# Shaping an antibody interface against flavodoxin

The target is a bacterial flavodoxin, a small protein that transfers electrons using a flavin cofactor. The site is a patch of surface loops, and the binder is an antibody Fv, made of a heavy and a light variable domain.

Target sequence: MKIGLFYGTTSAATEEVANLIQENLESCEVELFDIYKEPLEKISEFENIIIGCPTWDIGLLQEDWRSKFDELDSIDFSNKKVAYFGCGDQHVYSGTFLDALGTLEEKITAKGGSTIGLWPVDGYSFDYSKAQKDDKFVGLGIDNDNEPELTEERVEAWCKQIESEFA

Starting design: VH: QVQLVQSGAEVKKPGASVKVSCKASGYTFTDYLMHWVRQAPGQGLEWMGYIMPEDGLTKYAQNFQDRVTMTRDTSISTAYMELSRLRSDDTAVYYCARQEVIGVLNYIGYWGQGTTVTVSS VL: DIVMSQSPSSLSASVGDRVTITCKSSQSLYVGGLGLHKVAWYQQKPGKSPKLLIYWTNLLESGVPDRFSGSGSGTDFTLTISSLQPEDFATYYCQQFYLGRTFGQGTKLEIK

The two are predicted to dock like this:
Amino acid sequence: MKIGLFYGTTSAATEEVANLIQENLESCEVELFDIYKEPLEKISEFENIIIGCPTWDIGLLQEDWRSKFDELDSIDFSNKKVAYFGCGDQHVYSGTFLDALGTLEEKITAKGGSTIGLWPVDGYSFDYSKAQKDDKFVGLGIDNDNEPELTEERVEAWCKQIESEFA
Amino acid sequence: QVQLVQSGAEVKKPGASVKVSCKASGYTFTDYLMHWVRQAPGQGLEWMGYIMPEDGLTKYAQNFQDRVTMTRDTSISTAYMELSRLRSDDTAVYYCARQEVIGVLNYIGYWGQGTTVTVSS
Amino acid sequence: DIVMSQSPSSLSASVGDRVTITCKSSQSLYVGGLGLHKVAWYQQKPGKSPKLLIYWTNLLESGVPDRFSGSGSGTDFTLTISSLQPEDFATYYCQQFYLGRTFGQGTKLEIK
């Protein structure tokens, strides 16, 4: 199974999670694309997509995603399954936790994408997130600032889930 | 300037419902969480839950989960709290209160004037 | 739910006294990103809405006199008024905002 993973990162944190995801999808051919270096048009080459974006400051998209946000309008996501992951601080920025995932998922769904990899909000301590739909986030939330010890098990469980949902 | 103006006092019989309104002004209504907190006579503050006006997402305190409904009308910047199956110990002052969602100032900072609800037979 | 146990339930003091009110949480409220605990303190006068005094353990809300201070260690938190003024006689509440919101039962501060 061929998977394109597209991520924006300002620090090493999101890239490290992307690498961990690639490692946990052993039966898949996962290609990593840093959207600063690579054109978003590469998304058209994949039916199975993973999107990675941290939430920074007051709920903002990471700067590379923000600068390329309108380019998503020229991509047809019909027949594409899309999974999302992102880093955030659920306590310091508790009212905008993972908002970037909600913003990207809304845009990509409007272009025909099918969201997979919904993840329970149970176990997190936040006030509000644009990424929340009922009792689930639209993707995997990682909090290395408050809960770094949970990252490996969260990524492992999520990868097992999305491997099944991609299939 | 921020204002939260609540509807007037209510007198209800046990088993009825009450719906309290909270009209916001002086800020962008959809950018802030709206909490509801009550206070029985001579008692402390009891958190009931909140609503995010932008999308209507709610979170209720466990004690109120099956009796409270929080809604809003963004066209008139008004939040609502409805409490059903009232009993005498629901007699209280009900407050709406605004929380900042952006940044690190994520605490309850502005309160309405309160609405007295009396439940008596 | 996170329980906030506040003490004392009431106390009497004179203008100029130093007053300490304590609050204990049933679990940690600590956040490493700020090095602070998610606890707030409110003042309420009779017939009035609560007023925020302190958030994030020890940060004063704008317009609050610096005779008010907060501190925390482990699950134990304190509000201190260094020299009571006539306008400080009120009921005080601690509140956690780590997961949902829970208030302490209040401390009524009365003039002696």
């Amino acid at each position: 199974m061929k998977i394109g993973l597209f991520y924006g990162t300002t620090s090493a944190a999101t890239e490290e999670v992307a690498n961990l995801i690639q490692e946990n999808l052993e039966s898949c051919e996962v290609e990593l694309f840093d959207i600063y270096k690579e054109p978003l048009e590469k998304i058209s080459e994949f039916e199975n997509i993973i999107i990675g974006c941290p939430t920074w400051d007051i709920g903002l998209l990471q700067e590379d995603w923000r600068s390329k946000f309108d380019e998503l309008d020229s991509i047809d996501f019909s027949n594409k399954k899309v999974a999302y992951f992102g880093c955030g601080d659920q306590h310091v920025y508790s009212g905008t936790f993972l908002d970037a995932l909600g913003t990207l998922e809304e845009k990509i769904t409007a272009k025909g994408g099918s969201t997979i990899g919904l993840w329970p909000v149970d176990g997190y301590s936040f006030d509000y997130s644009k990424a929340q739909k009922d009792d689930k986030f639209v993707g995997l939330g990682i909090d290395n600032d408050n809960e770094p010890e949970l990252t490996e098990e969260r990524v492992e469980a999520w990868c097992k889930q999305i491997e099944s949902e991609f299939a | 300037q921020v204002q939260l103006v609540q509807s007037g006092a209510e007198v209800k019989k046990p088993g009825a419902s009450v719906k309290v309104s909270c009209k916001a002004s002086g800020y962008t209504f959809t950018d802030y969480l709206m909490h509801w907190v009550r206070q029985a006579p001579g008692q402390g503050l009891e958190w009931m839950g909140y609503i995010m006006p932008e999308d209507g997402l709610t979170k209720y305190a466990q004690n109120f989960q099956d009796r409270v409904t929080m809604t809003r009308d963004t066209s008139i910047s008004t939040a609502y709290m409805e409490l059903s199956r009232l009993r005498s110990d629901d007699t209280a002052v009900y407050y709406c209160a605004r929380q900042e969602v952006i940044g690190v100032l994520n605490y309850i900072g502005y309160w309405g004037q309160g609405t007295t609800v009396t439940v008596s037979s | 739910d996170i329980v906030m146990s506040q003490s004392p339930s009431s106390l009497s003091a004179s203008v100029g006294d130093r007053v300490t009110i304590t609050c204990k949480s049933s679990q940690s409220l600590y956040v490493g990103g700020l090095g602070l605990h998610k606890v707030a303190w409110y003042q309420q006068k009779p017939g009035k809405s609560p007023k925020l005094l302190i958030y994030w353990t020890n940060l004063l809300e704008s317009g609050v006199p610096d005779r008010f201070s907060g501190s925390g260690s482990g699950t134990d938190f304190t509000l201190t008024i260094s020299s009571l003024q006539p306008e400080d006689f009120a009921t005080y509440y601690c509140q956690q905002f780590y997961l949902g919101r829970t208030f302490g039962q209040g401390t009524k501060l009365e003039i002696k």

Every structure and outcome here is a computed prediction, with no measurement behind it. Residues are numbered sequentially along each chain, and the binder's are labelled heavy or light. Each step mutates the reference, the best design so far, and is compared with it.

## The light chain at target His91 and Ser125

In step 1, valine in place of light Lys38 is predicted to weaken binding greatly. This lysine of CDR-L1, the first light-chain binding loop, lies against target His91 and hydrogen-bonds to its backbone. With valine, the antibody cannot be placed reliably on the target. Valine is short and has no side-chain donor, so the loss of both reach and hydrogen bond is a likely cause. Lysine stays.

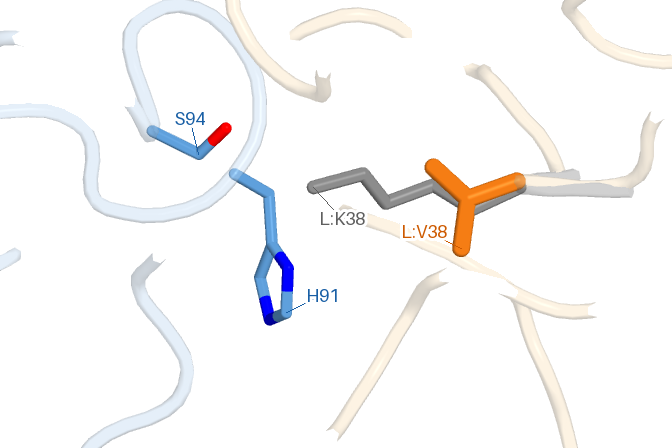
Valine (orange) in place of light Lys38 (gray), overlaid on the reference pose, with target His91 and Ser94 in blue. These views use one predicted model apiece and draw its polar contacts as dashes; the text goes by what most predictions agree on, which may be fewer bonds.

Step 2 puts threonine in place of light Leu99, in CDR-L3, and predicted binding improves. Leucine only rests against target Ser125, whereas threonine hydrogen-bonds to it. A small polar side chain plausibly suits this serine better than a larger hydrocarbon does. The variant becomes the reference.

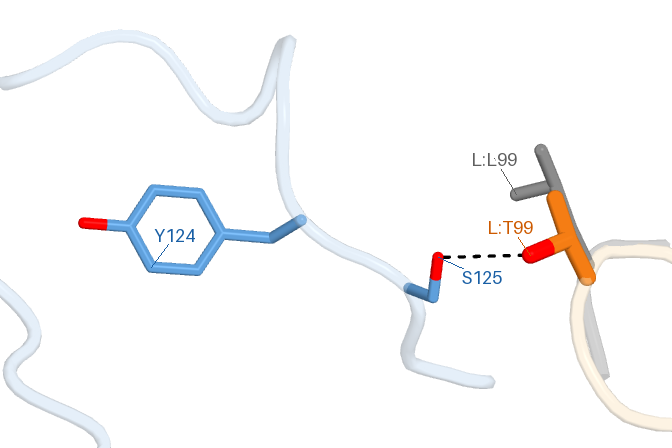
Threonine in place of light Leu99, with target Tyr124 and Ser125.

## Both chains around target His91, Asp127 and Tyr128

In step 3, with arginine in place of heavy Tyr50 and leucine in place of light Tyr98, the complex is expected to form far less readily. In CDR-H2, arginine keeps the tyrosine's hydrogen bond to the backbone of target Asp127 but loses its packing there. In CDR-L3, leucine does the reverse at target His91, keeping the packing and losing the bond.

A new hydrogen bond from heavy Asn106 to target Asp127 does not make up the difference. Each tyrosine does two jobs and each replacement only one, though the cost cannot be divided between them. Neither mutation is kept.

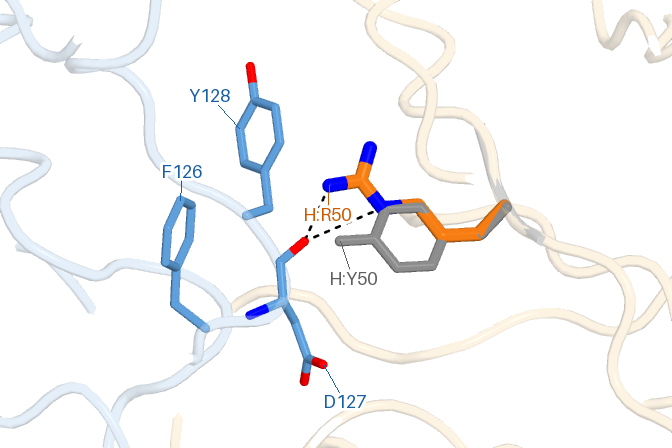
Arginine in place of heavy Tyr50, with target Phe126, Asp127 and Tyr128.

For step 4, the model estimates that glutamine in place of light Tyr98 sharply diminishes binding. Glutamine still lies against target His91 but no longer hydrogen-bonds to it. Its backbone gains a bond to target Ser125, and the antibody shifts on the target. Polarity alone seems insufficient here, perhaps because the rigid ring is what holds a hydrogen-bonding group in position. Tyrosine is retained.

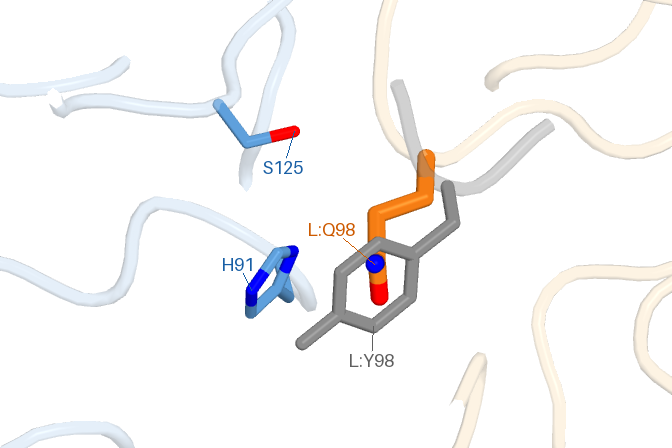
Glutamine in place of light Tyr98, with target His91 and Ser125.

Step 5 combines tyrosine in place of heavy Asn106 with glutamine in place of light Arg101, and the pair greatly weakens predicted binding. In the reference, the CDR-H3 asparagine hydrogen-bonds to target Ser94, and the CDR-L3 arginine forms a salt bridge with target Asp127. The variant has no trustworthy bound structure. Crowding by the new ring, loss of the positive charge, or both could be responsible, and the pair is dropped.

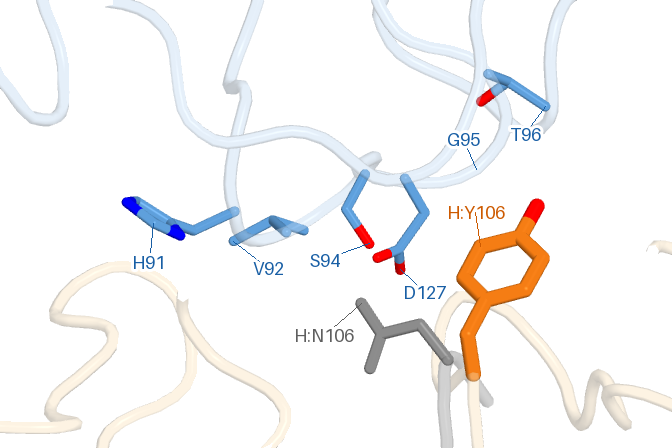
Tyrosine in place of heavy Asn106, with target residues including His91, Ser94 and Asp127.

Step 6 brings leucine in place of heavy Met52 and valine in place of heavy Gln99; computed binding deteriorates severely. The methionine, in CDR-H2, sits against target Tyr128, while the glutamine, in CDR-H3, hydrogen-bonds to target Asp127. No dependable arrangement of the complex emerges. Branched leucine may fit an aromatic ring less well than flexible methionine, and valine cannot supply the bond, but these effects are not separated. The reference stands.

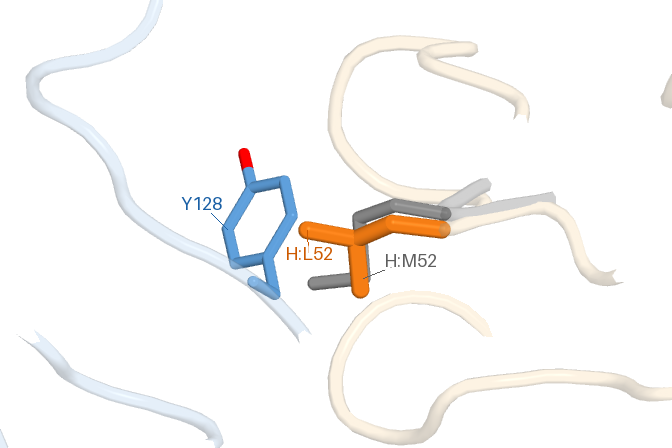
Leucine in place of heavy Met52, overlaid on the reference pose, with target Tyr128.

## CDR-L1, CDR-L3 and their heavy-chain neighbours

In step 7, with proline in place of light Gly32, the complex is predicted to form more readily. This CDR-L1 glycine only grazes target Asn146, and proline grazes both that residue and target Asp145. Such faint contacts do not explain the gain. Proline restricts the backbone where glycine leaves it free, so it may steady the loop in a useful shape. It joins light Thr99 in the reference.

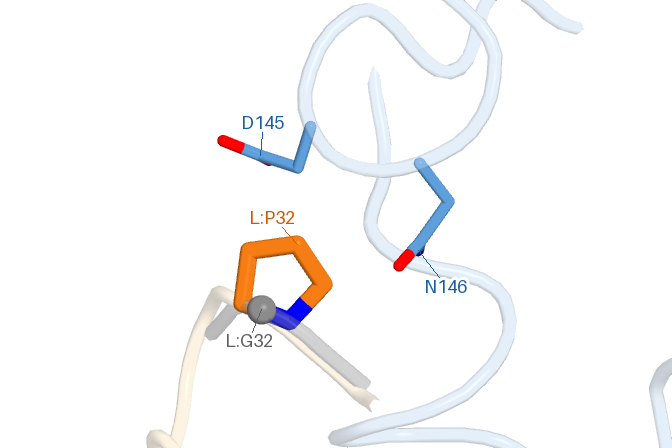
Proline in place of light Gly32, with target Asp145 and Asn146.

In step 8, serine in place of light Thr99 is estimated to leave binding about the same. Serine makes only slight contact with target Ser125, without threonine's hydrogen bond. That bond is therefore unlikely to be the whole reason for the gain in step 2. A preference for a small polar residue fits all three side chains tried here. The reference keeps threonine.

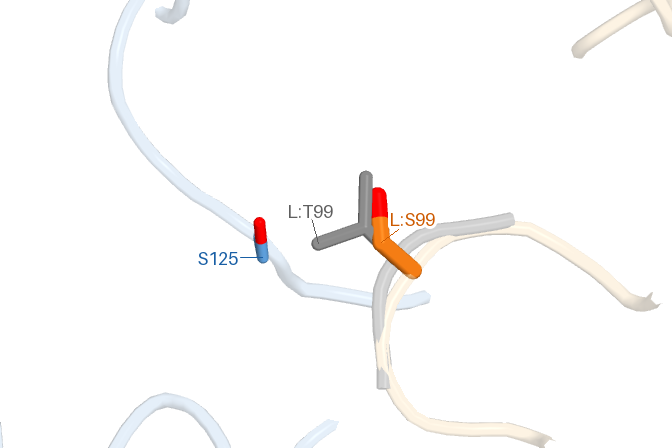
Serine in place of light Thr99, with target Ser125.

In step 9, histidine in place of heavy Gln99 leaves predicted binding essentially unchanged. The hydrogen bond to target Asp127 gives way to packing, both from the histidine and from heavy Leu33. Further along CDR-H3, heavy Val101 and Ile102 lose their respective contacts with target Gly95 and Ile58. Gains and losses may roughly cancel, which suggests that this hydrogen bond is replaceable. Glutamine remains in the reference.

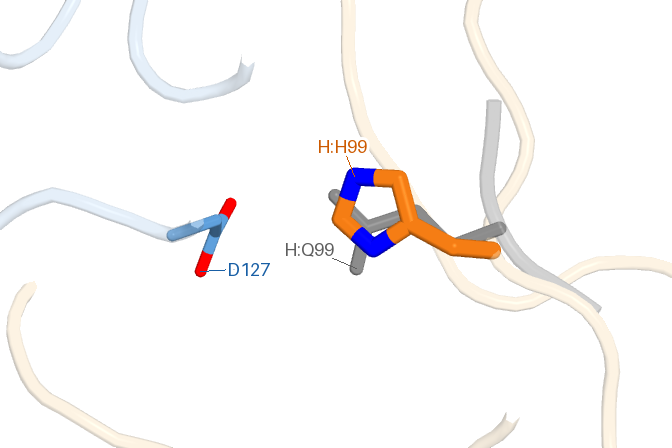
Histidine in place of heavy Gln99, with target Asp127.

Step 10 puts valine in place of light Tyr98, and modelled binding deteriorates. Where tyrosine both packs against and hydrogen-bonds to target His91, valine scarcely reaches that residue or target Ser125. The adjacent light Thr99 also loses its bond to that serine. As with glutamine, a smaller side chain seems unable to stand in for the ring and its hydroxyl, and the mutation is set aside.

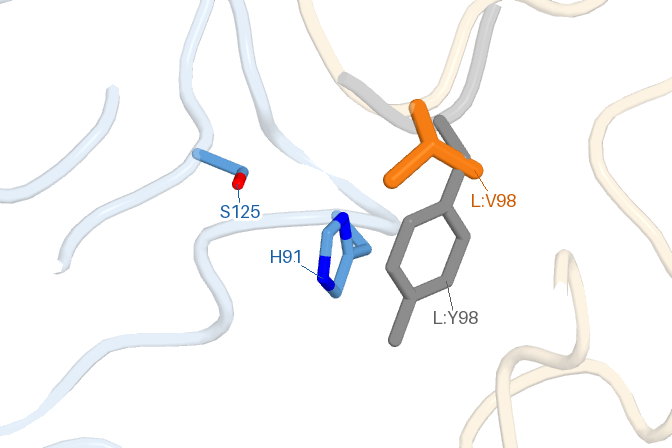
Valine in place of light Tyr98, with target His91 and Ser125.

In step 11, with threonine in place of heavy Asn106 and lysine in place of light Gly33, the complex is expected to form more readily. The CDR-L1 glycine merely brushes target Asp89 and Val92. Lysine forms salt bridges with target Asp89 and Asp145 and lies against target Val92. Threonine, meanwhile, gives up the hydrogen bond to target Ser94 and finds no lasting partner on the target.

Lysine is well matched to this patch, with a charged tip for the carboxylates and a hydrocarbon stem for the valine. The gain nevertheless belongs to the pair, since neither mutation is tested alone. Both enter the reference.

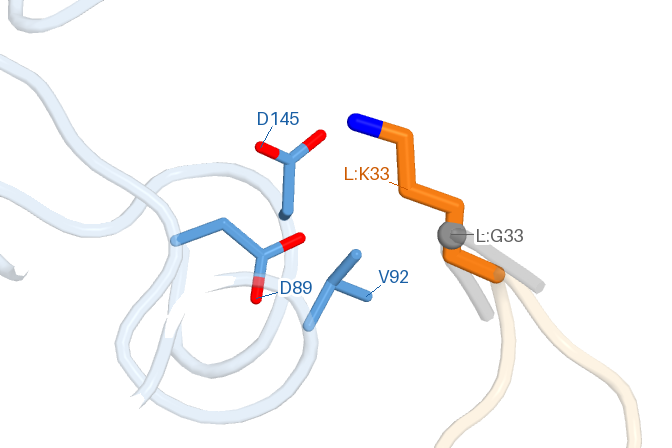
Lysine in place of light Gly33, with target Asp89, Val92 and Asp145.

For step 12, the model estimates that aspartate in place of heavy Tyr50, together with serine in place of light Tyr98, diminishes binding. Aspartate loses both contacts with target Asp127, whose like charge may repel it. Serine trades the bond and packing at target His91 for glancing contact with that residue and target Ser125.

Elsewhere, target Asp127 gains packing from heavy Leu33 and a hydrogen bond from heavy Thr106, while heavy Val101 and Ile102 part from target Gly95 and Ile58. As in step 3, new contacts do not appear to compensate for the two tyrosines. The reference is unchanged.

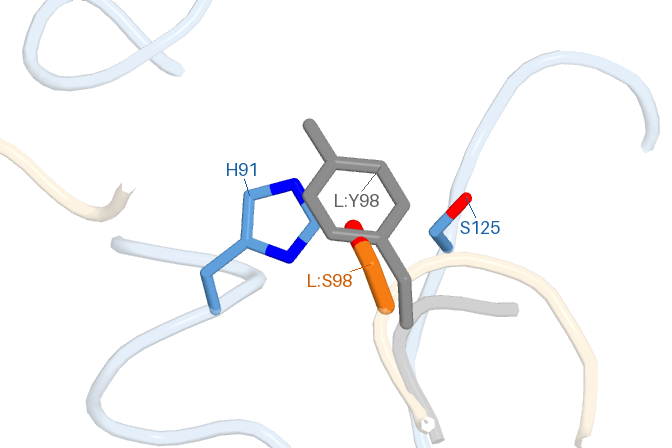
Serine in place of light Tyr98, with target His91 and Ser125.

## The loops facing target Ile58 and Phe126 to Gln132

In step 13, leucine in place of heavy Ile102 and tyrosine in place of light Arg101 are predicted to weaken binding greatly. The CDR-H3 isoleucine normally meets target Ile58, and the arginine pairs with target Asp127. The variant's placement is too uncertain for new contacts to be read. Steps 5 and 13 both remove the arginine and both fare badly, which suggests that its salt bridge matters, although each carries a second mutation. The pair is discarded.

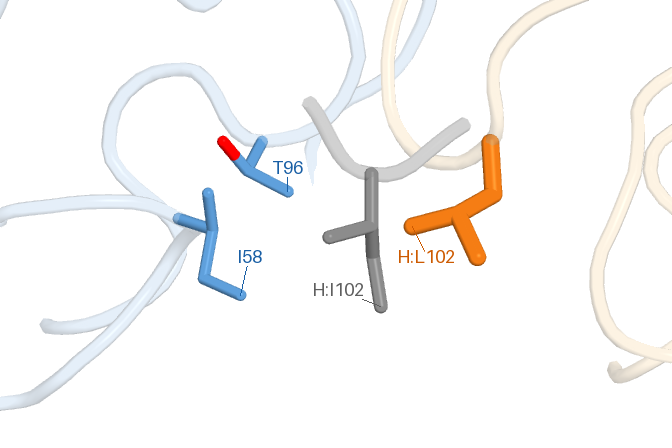
Leucine in place of heavy Ile102, overlaid on the reference pose, with target Ile58 and Thr96.

Step 14 puts leucine in place of heavy Lys59, in CDR-H2, and computed binding declines. Lysine has only marginal contact with target Phe126, and leucine has no persistent target contact, so the contacts explain little. One possibility is that the positive charge helps at a distance against this acidic target. Lysine is kept.

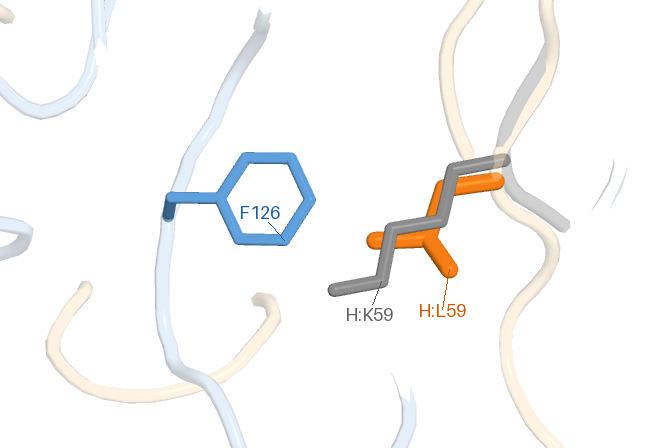
Leucine in place of heavy Lys59, with target Phe126.

In step 15, with valine in place of heavy Leu57, the complex is predicted to form less readily. This CDR-H2 leucine spans target Tyr128 and Gln132, whereas valine only just reaches the latter. Heavy Val101 also loses contact with target Gly95. Since both side chains are hydrophobic, the cost probably comes from valine's shorter reach. Leucine stays.

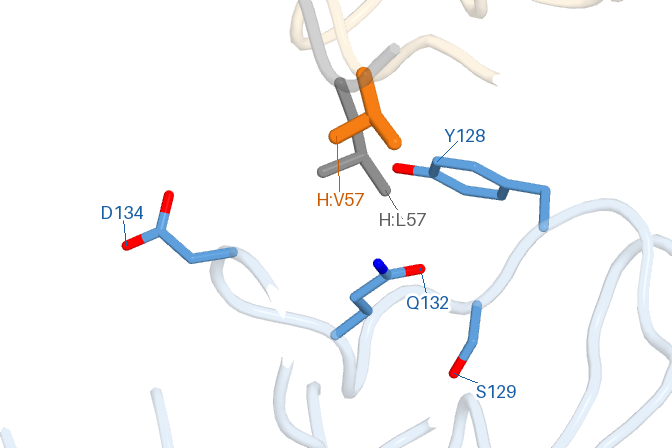
Valine in place of heavy Leu57, with target Tyr128, Ser129, Gln132 and Asp134.

In step 16, isoleucine in place of heavy Gly103 is estimated to diminish binding. Glycine skims target Ile58 and Val92, and isoleucine, for all its bulk, only skims target Asp57 and Ile58. Its CDR-H3 neighbours, heavy Val101 and Ile102, lose their hold on target Gly95 and Ile58. Glycine may allow a loop shape that seats those neighbours, and it is retained.

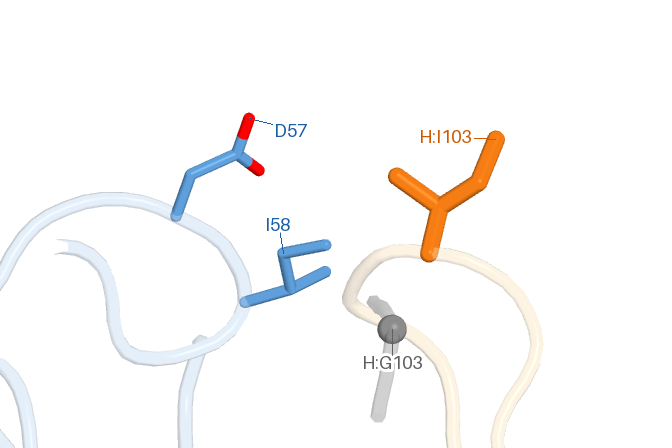
Isoleucine in place of heavy Gly103, with target Asp57 and Ile58.

## The whole interface

The best design is the reference from step 11, carrying light Pro32, Lys33 and Thr99 and heavy Thr106. Its predicted binding is far better than that of the starting design, and its interface is modelled with confidence.

Final design: VH: QVQLVQSGAEVKKPGASVKVSCKASGYTFTDYLMHWVRQAPGQGLEWMGYIMPEDGLTKYAQNFQDRVTMTRDTSISTAYMELSRLRSDDTAVYYCARQEVIGVLTYIGYWGQGTTVTVSS VL: DIVMSQSPSSLSASVGDRVTITCKSSQSLYVPKLGLHKVAWYQQKPGKSPKLLIYWTNLLESGVPDRFSGSGSGTDFTLTISSLQPEDFATYYCQQFYTGRTFGQGTKLEIK

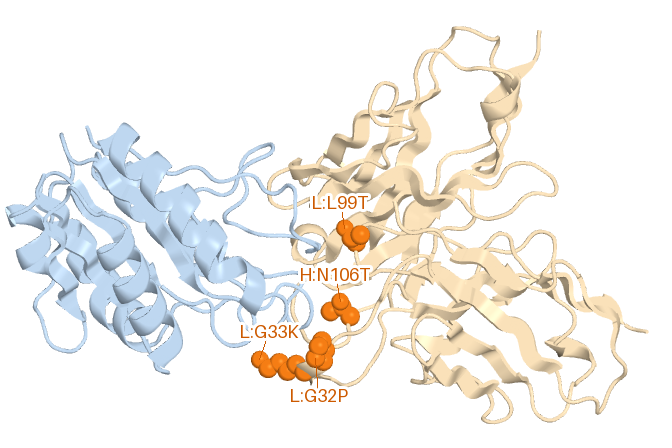
The final complex, with the target in pale blue, the binder in pale orange and the side chains that differ from the start as orange spheres.

The predictions favor a binder that holds two stretches of loop. At target His91, light Lys38 and Tyr98 each combine packing with a hydrogen bond, and single mutations support a long donor at the first position and a hydroxyl-bearing ring at the second. At target Asp127 and Tyr128, they favor a hydrophobic side chain of leucine's reach at heavy 57. Paired mutations, less conclusively, support tyrosine at heavy 50, methionine at heavy 52 and a positive charge at light 101. Heavy 99 accepts glutamine or histidine.

Around these anchors, the predictions favor a small polar residue at light 99, proline at light 32, lysine at heavy 59 and glycine at heavy 103. They also favor lysine at light 33, facing target Asp89 and Asp145, in combination with threonine at heavy 106. They argue against shortening side chains that reach the anchor sites, removing positive charges that face this acidic target, and adding bulk at the CDR-H3 glycine.